Side-chain edits in a minibinder against a DUF5655 protein

The target was a DUF5655 domain-containing protein from Sphingobacteriaceae.

Target sequence: MSWVCPKCERELPKPGQRHYCARVSLDSLFAGRPPELILVFDKILAEVADWDDVLIGTTPNCIVFTRRLTFLVIRPMKKELDIKFYSTVAHPEKPVIKSTAWGKKFENHIRISTLDDIRPGLFAYIRESYGML

Starting minibinder sequence: MTPRQRRIAARILRVARRVAEKRGDRELAELPEEFVDYIFRNLSDEELIEANELGDEELEEWVKFDWADWKYLRRQ

Predicted structure:
């Protein structure tokens, strides 16, 4: 059962879970950036948000998708979205631009800027991360 | 690292230490190099160059926000 923080109203997997306890609007994260980035984000959101037990929140710069643990972090940047996801094995292959060991996991990055950059393989990577719980 | 990247890292590290001191943030005071490593793993060269073009007060604000990102994401 999830828990709603009484201070910031963010929904989290566990009571009292450590989080960035402030409200950050999606508008503020995308302000001043190319307008296609929010369209790209919306398409990713439409696919992922309906997966079981997904909770969505923010940090000052990022949108954070959690299923008990974080499985997807999206950071809007100047020209692109940074899509961060996790795995048990390294992904040295394109379109992954960085795959770095982090504890018992790998931290992986894909960066995309247009709707055409969204490929079916992206959701397979995110699903792998989501399933690591 | 290139010489430019080393200069940017050194500046961000100095600013992170100052932010930690001003805010009394023990975690940042203990892990400033680890924070800088996170920054270089997770941001593009263009973003790092733009951050380095900020004045000192603006860069402190930038560090506070990126530290908040890392502090909460690293412990998931």
């Amino acid at each position: 059962m999830s828990w709603v923080c009484p201070k910031c109203e963010r929904e989290l997997p566990k009571p009292g879970q450590r989080h960035y306890c402030a409200r950050v609007s999606l508008d503020s994260l995308f302000a001043g950036r190319p307008p296609e980035l929010i369209l790209v984000f919306d398409k990713i959101l439409a696919e992922v948000a309906d997966w079981d037990d997904v909770l969505i929140g923010t940090t000052p710069n990022c949108i954070v998708f959690t299923r008990r643990l974080t499985f997807l972090v999206i950071r809007p940047m100047k020209k692109e979205l940074d899509i961060k996801f996790y795995s048990t094995v390294a992904h040295p292959e394109k379109p992954v631009i960085k795959s770095t060991a982090w504890g018992k996991k790998f931290e992986n990055h894909i960066r995309i800027s247009t709707l055409d950059d969204i490929r079916p393989g992206l959701f397979a990577y995110i699903r792998e991360s989501y399933g690591m719980l | 690292m290139t010489p430019r990247q080393r200069r940017i890292a050194a500046r961000i590290l100095r600013v992170a230490r100052r932010v930690a001191e001003k805010r009394g943030d023990r975690e940042l005071a203990e892990l400033p190099e680890e924070f800088v490593d996170y920054i270089f793993r997770n941001l593009s060269d263009e973003e790092l160059i733009e951050a380095n073009e900020l004045g000192d007060e603006e860069l402190e604000e930038w560090v506070k926000f990126d530290w908040a990102d890392w502090k909460y994401l690293r412990r998931q």

However plausible, the structures and binding effects described here were computed, not measured.

In the first round, the binder edit N42S rendered the design less potent in predicted binding. N42, in helix 3, had hydrogen-bonded to target K84 and rested against target H109. The serine variant could not be placed reliably on the target, but its shorter side chain may have been unable to reach both partners. The starting design remained the parent, the best design so far and the basis for the next edit.

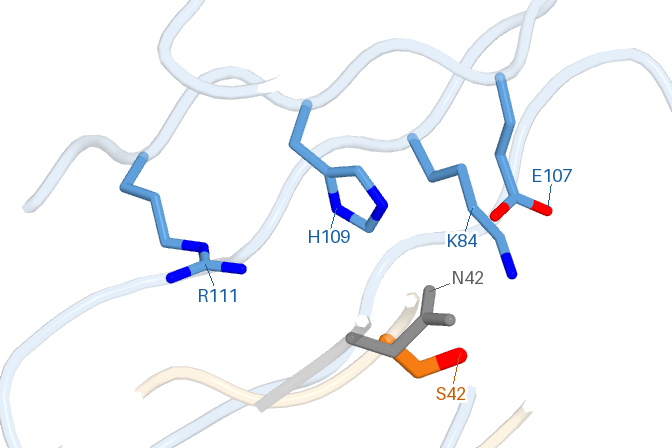
N42S beside target K84, E107, H109 and R111, with the old side chain gray, the new one orange and target residues blue. Each close-up shows one of several predicted models, with close polar atoms joined by dashes; the text follows the consensus of the predictions, so the two can differ.

In terms of predicted binding, L73H was a large step backward from the parent. The leucine, in binder helix 5, had lain against T59, V64 and V73, a largely nonpolar patch on the target's strands. No dependable binding geometry emerged with histidine, whose rigid, polar ring probably suited that patch poorly. Leucine was kept.

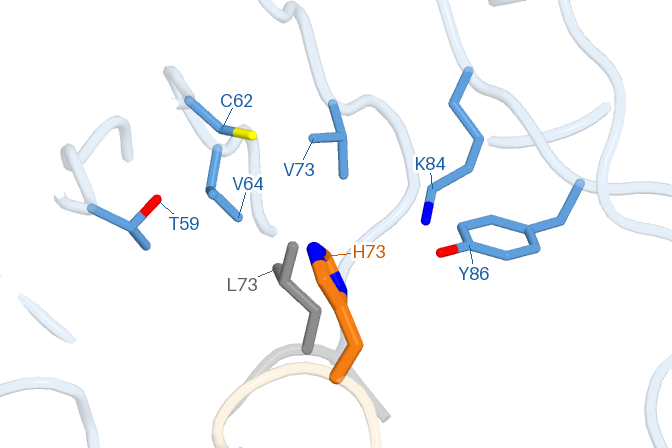
L73H among target T59, V64, V73 and K84.

D66Y, in the same helix, gave what was expected to be a far better binder. The aspartate had formed a salt bridge with target R75, whereas the tyrosine lay against target N61, in a loop. Target R75 also lost its salt bridge to binder D69, gaining one to binder E47 and a backbone hydrogen bond with binder N42. Elsewhere, binder R41 settled against target W102, and binder E46 let go of target K79. The benefit may have come from the aromatic ring covering the loop, from the rearranged pairings, or from both. This variant became the parent.

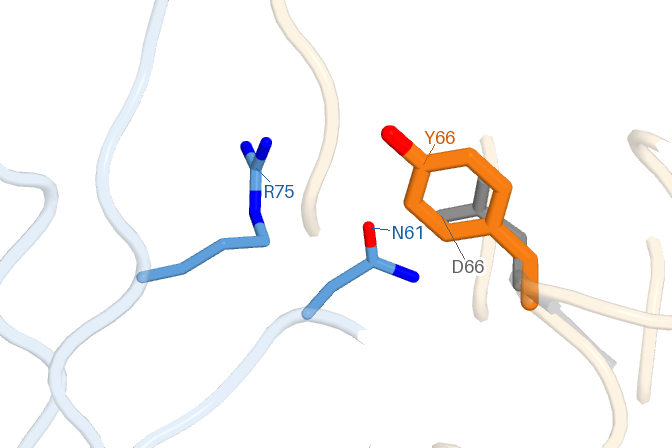
D66Y with target N61 and R75.

L59F made the design bind the target about as well as before, according to the prediction. Neither side chain at this helix 5 position kept in contact with the target, and the loss of a contact between binder F65 and target N61 carried no evident cost. The edit was set aside.

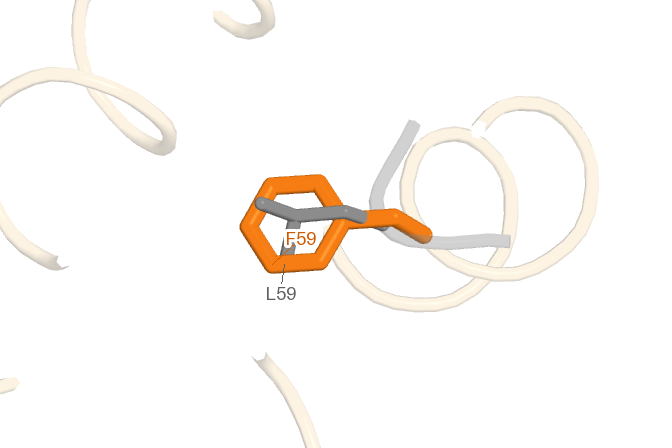
L59F, with no target residue near enough to be drawn.

The computed effect of R23E on binding, judged against the parent, was neutral. This helix 1 position had no lasting target contact with either charge, which probably explained its tolerance. Binder Q76 gained a contact with target T70 without apparent benefit, and the parent stood.

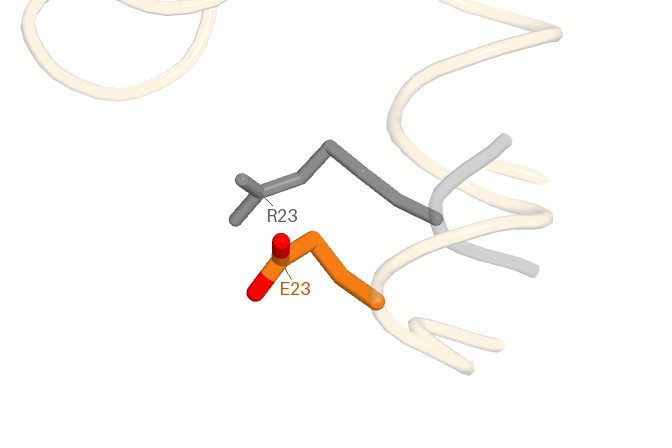
R23E, with no target residue close enough to appear.

The predicted outcome of R41Q for engagement of the target was a loss. In binder helix 3, R41 had made a backbone hydrogen bond with target K98, leaned on target W102 and formed a salt bridge with target E107. Glutamine preserved the backbone bond and touched target T100, but gave up the tryptophan and the glutamate. Arginine's reach and positive charge seemed to suit these aromatic and acidic neighbours, and it was retained.

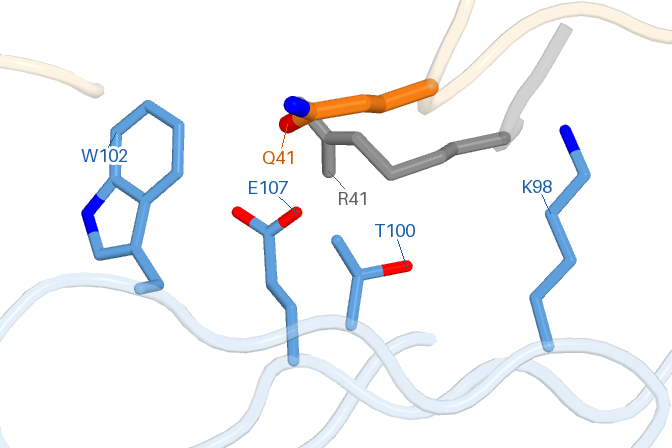
R41Q with target K98, T100, W102 and E107.

R41T left the binder less potent in the modelled complex. Like glutamine, threonine kept the backbone bond to target K98 and exchanged target W102 and E107 for T100. Binder L73 and Q76 gained contacts with target V73 and T70, respectively, while binder R75 came near the like charge of target R18. The losses shared with glutamine suggested that a shorter, uncharged side chain could not do arginine's work, and the parent was unchanged.

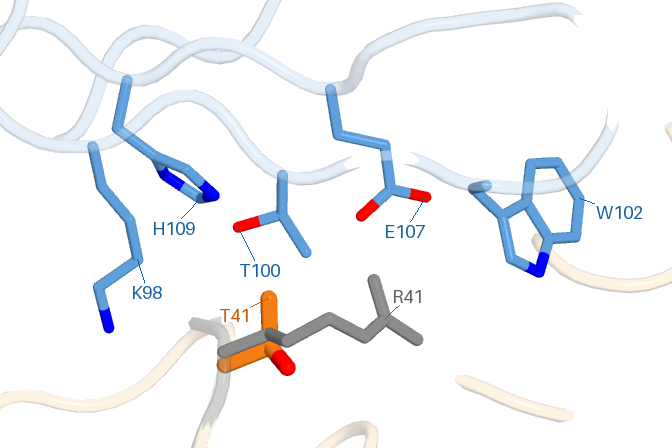
R41T with target K98, T100, W102 and E107.

For computed binding, the combination of R41L, A68W and Y72V was a major setback. Besides the arginine's interactions, it altered two helix 5 contacts: binder A68 against target P60, and binder Y72 against target Y20, T59 and V64. The variant had no reliable placement. Lost charge, crowding at the proline and reduced aromatic coverage were all possible causes, but they could not be separated. None of the edits was kept.

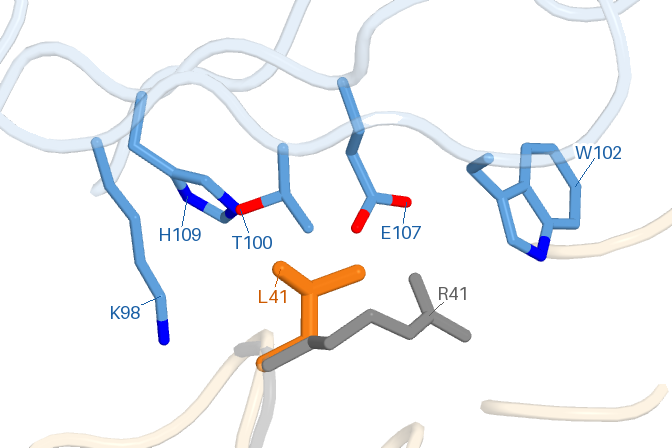
R41L, laid onto the parent's pose, with target K98, T100, W102 and E107.

D69L produced what was predicted to be a far worse binder. From helix 5, the aspartate had hydrogen-bonded to target T59 and to both the side chain and backbone of target N61, against which it also rested. A leucine side chain cannot accept hydrogen bonds, which probably explained why no convincing complex emerged. Aspartate stayed.

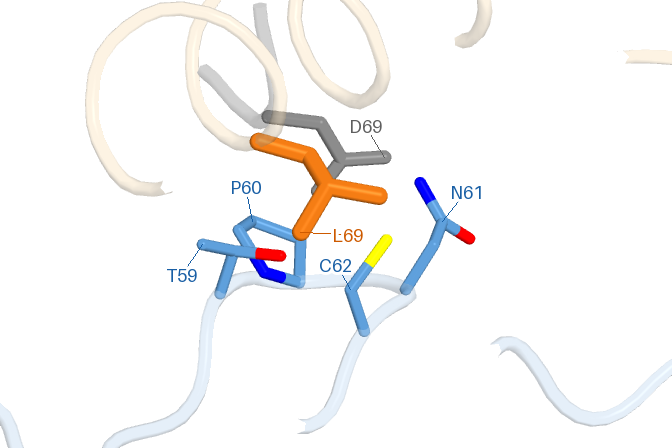
D69L, laid onto the parent's pose, with target T59, P60, N61 and C62.

Together, R41L, L43Q and E50W were expected to make the design bind much worse. In the parent, binder L43, in a loop, had lain against target R75, and binder E50, in helix 4, had formed a salt bridge with target K78. The edits removed the charges that paired with target E107 and K78 and made a nonpolar contact residue polar. The variant's position on the target was uncertain, and no single edit could be blamed. All were dropped.

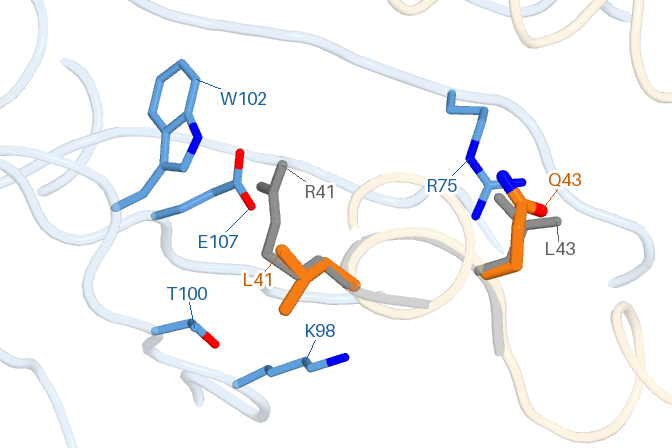
R41L and L43Q, laid onto the parent's pose, with target R75, K98, W102 and E107.

Judged against the parent, the effect of F65S on predicted binding was an improvement. The phenylalanine in helix 5 had rested on target P60 and N61, and serine replaced those contacts with a hydrogen bond to N61. A small hydroxyl group apparently complemented the loop's amide better than a bulky nonpolar ring did. The new parent carried F65S and D66Y.

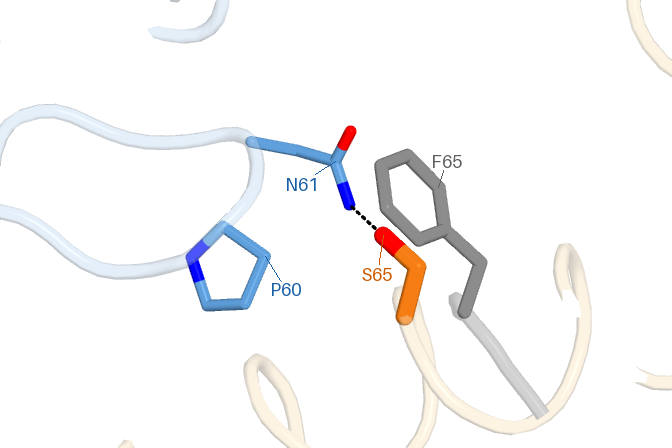
F65S with target P60 and N61.

The modelled outcome of E46D for target engagement was essentially no change. The glutamate in helix 4 had only grazed target K78, and the shorter aspartate held no persistent contact, so there was presumably little to lose. The edit was not carried forward.

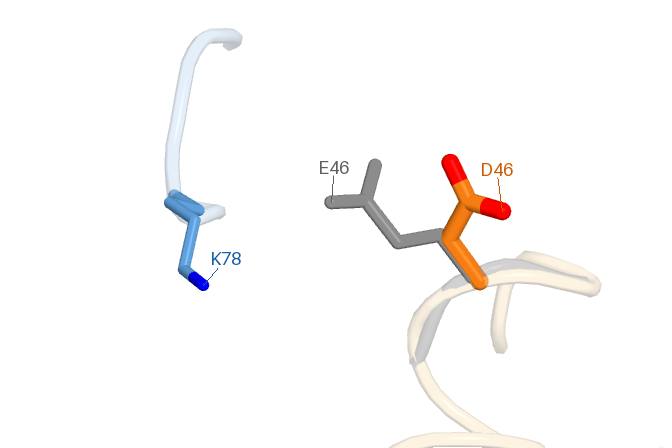
E46D with target K78.

D69L, tried now on the parent containing S65, rendered the binder far less potent by prediction. The aspartate had still hydrogen-bonded to target T59 and N61, and here it also touched target C62. The leucine variant again lacked a trustworthy placement, suggesting that the nearby serine could not stand in for the carboxylate. D69 was retained.

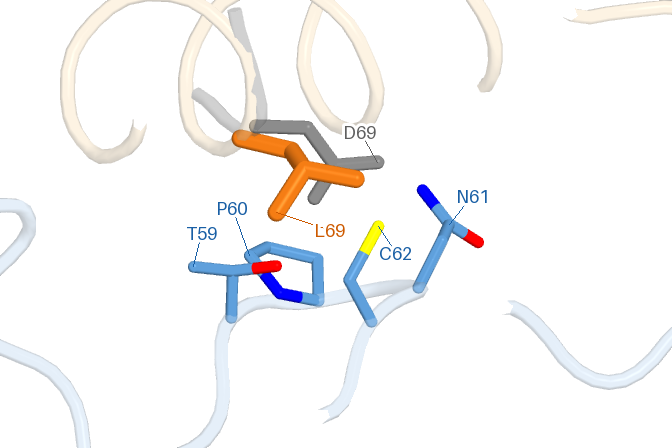
D69L, overlaid on the parent's pose, beside target T59, P60, N61 and C62.

In terms of expected binding, R18E, R23E and L59F together were neither a gain nor a loss. These binder positions, the first two in helix 1 and the other in helix 5, had no sustained target contact before or after. Binder D69 lost its contact with target C62 at no apparent cost, and the parent stayed as it was.

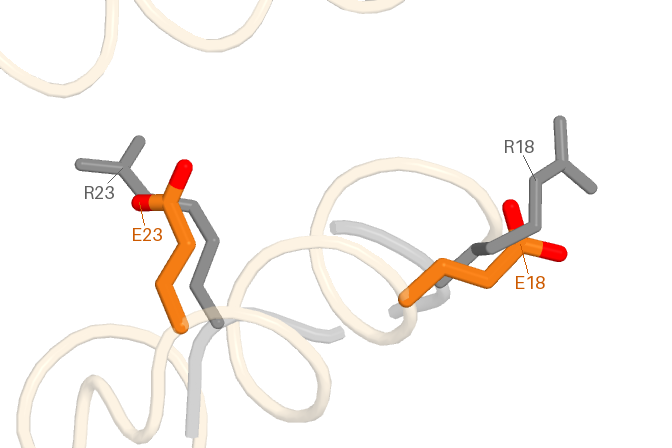
Binder edits R18E and R23E, with no target residue near enough to be drawn.

R18E, L59F and W67I together yielded a better predicted binder. None of these residues, old or new, engaged the target steadily, and the only contact change was again the separation of binder D69 from target C62. The contacts therefore did not explain the gain. W67I, in helix 5, had taken the place of R23E in the previous set, but it was not tested alone, so the credit belonged to the combination. All three edits passed into the parent.

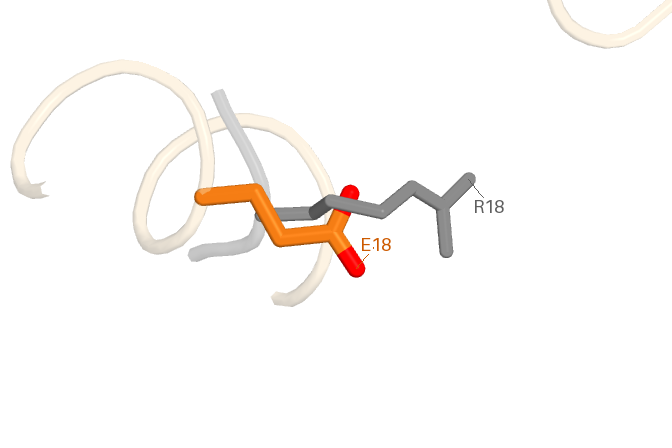
Binder edit R18E, with no target residue close enough to appear.

L73N was computed to make the design bind the target worse. Leucine had rested on target V64 in this parent, whereas asparagine merely brushed target K84. As with histidine, a polar group appeared to be a poor substitute for hydrocarbon against the valine. Leucine was kept.

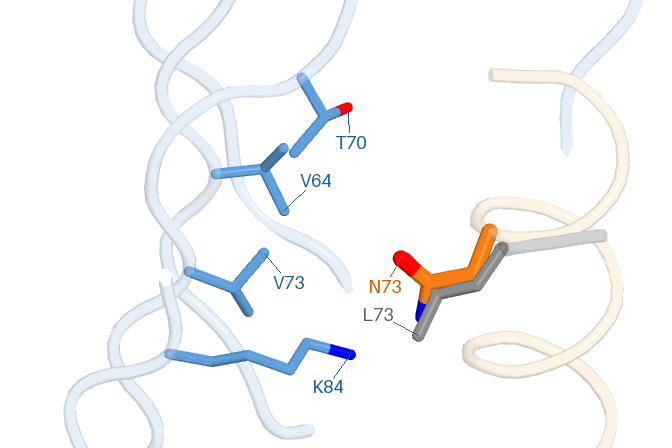
L73N with target V64, T70, V73 and K84.

The effect of S44L on predicted binding was a large reduction. The serine, in a binder loop, had lightly touched target R75, M77 and R111. Leucine pressed against target I97 and R111, and new hydrogen bonds joined binder Y38 to target R75 and, through the backbone, binder R41 to target H109 and binder L43 to target K98. Meanwhile, binder N42, L43 and E47 all lost their hold on target R75. The larger side chain seemed to have pushed this segment into a less favorable arrangement despite the added contacts, and the edit was rejected.

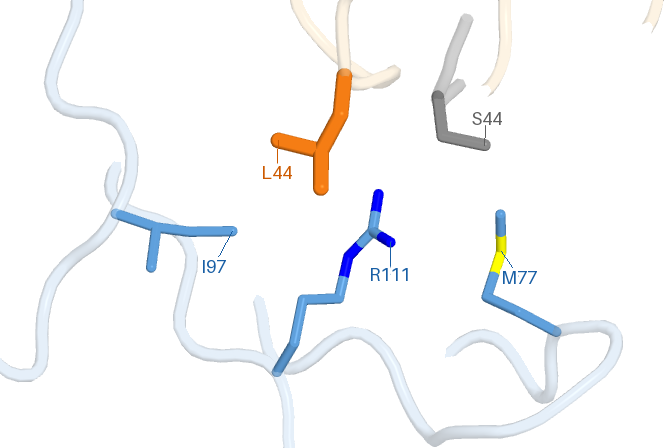
S44L with target M77, I97 and R111.

The best design overall carried R18E, L59F, F65S, D66Y and W67I. It was predicted to bind far better than the starting design, with a confidently modelled interface.

Final sequence: MTPRQRRIAARILRVAREVAEKRGDRELAELPEEFVDYIFRNLSDEELIEANELGDEEFEEWVKSYIADWKYLRRQ

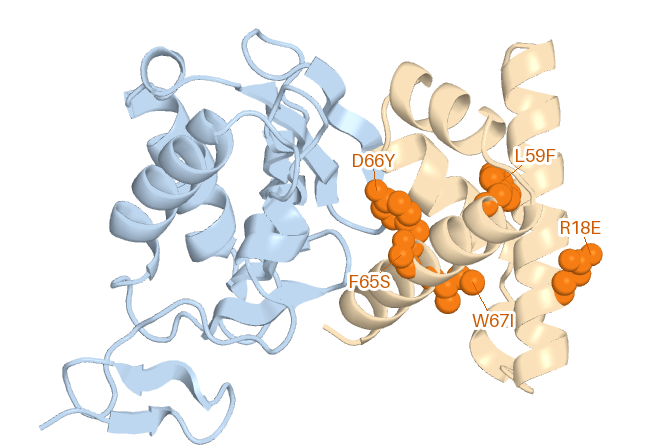
The whole final complex, with the target pale blue, the binder pale orange and side chains that differ from the start as orange spheres.

Around target T59, P60 and N61, the predictions favored hydrogen-bonding side chains beside an aromatic ring: aspartate at binder position 69, serine at 65 and tyrosine at 66. At target V64 they favored the nonpolar leucine at binder position 73. Along the strands bearing target K84, W102, E107 and H109, they preferred a long, positive arginine at binder position 41 and an asparagine amide at 42, followed by a small residue at 44. Binder L43 and E47 held target R75, binder E50 paired with target K78, and binder A68 and Y72 added close packing, although none of these was tested alone.

The predictions disfavored shortening binder R41 or N42, putting leucine in place of D69 or S44, and making L73 polar. Binder positions with little or no target contact, such as 18, 23, 46, 59 and 67, tolerated the edits tried and appeared to offer the most room for variation.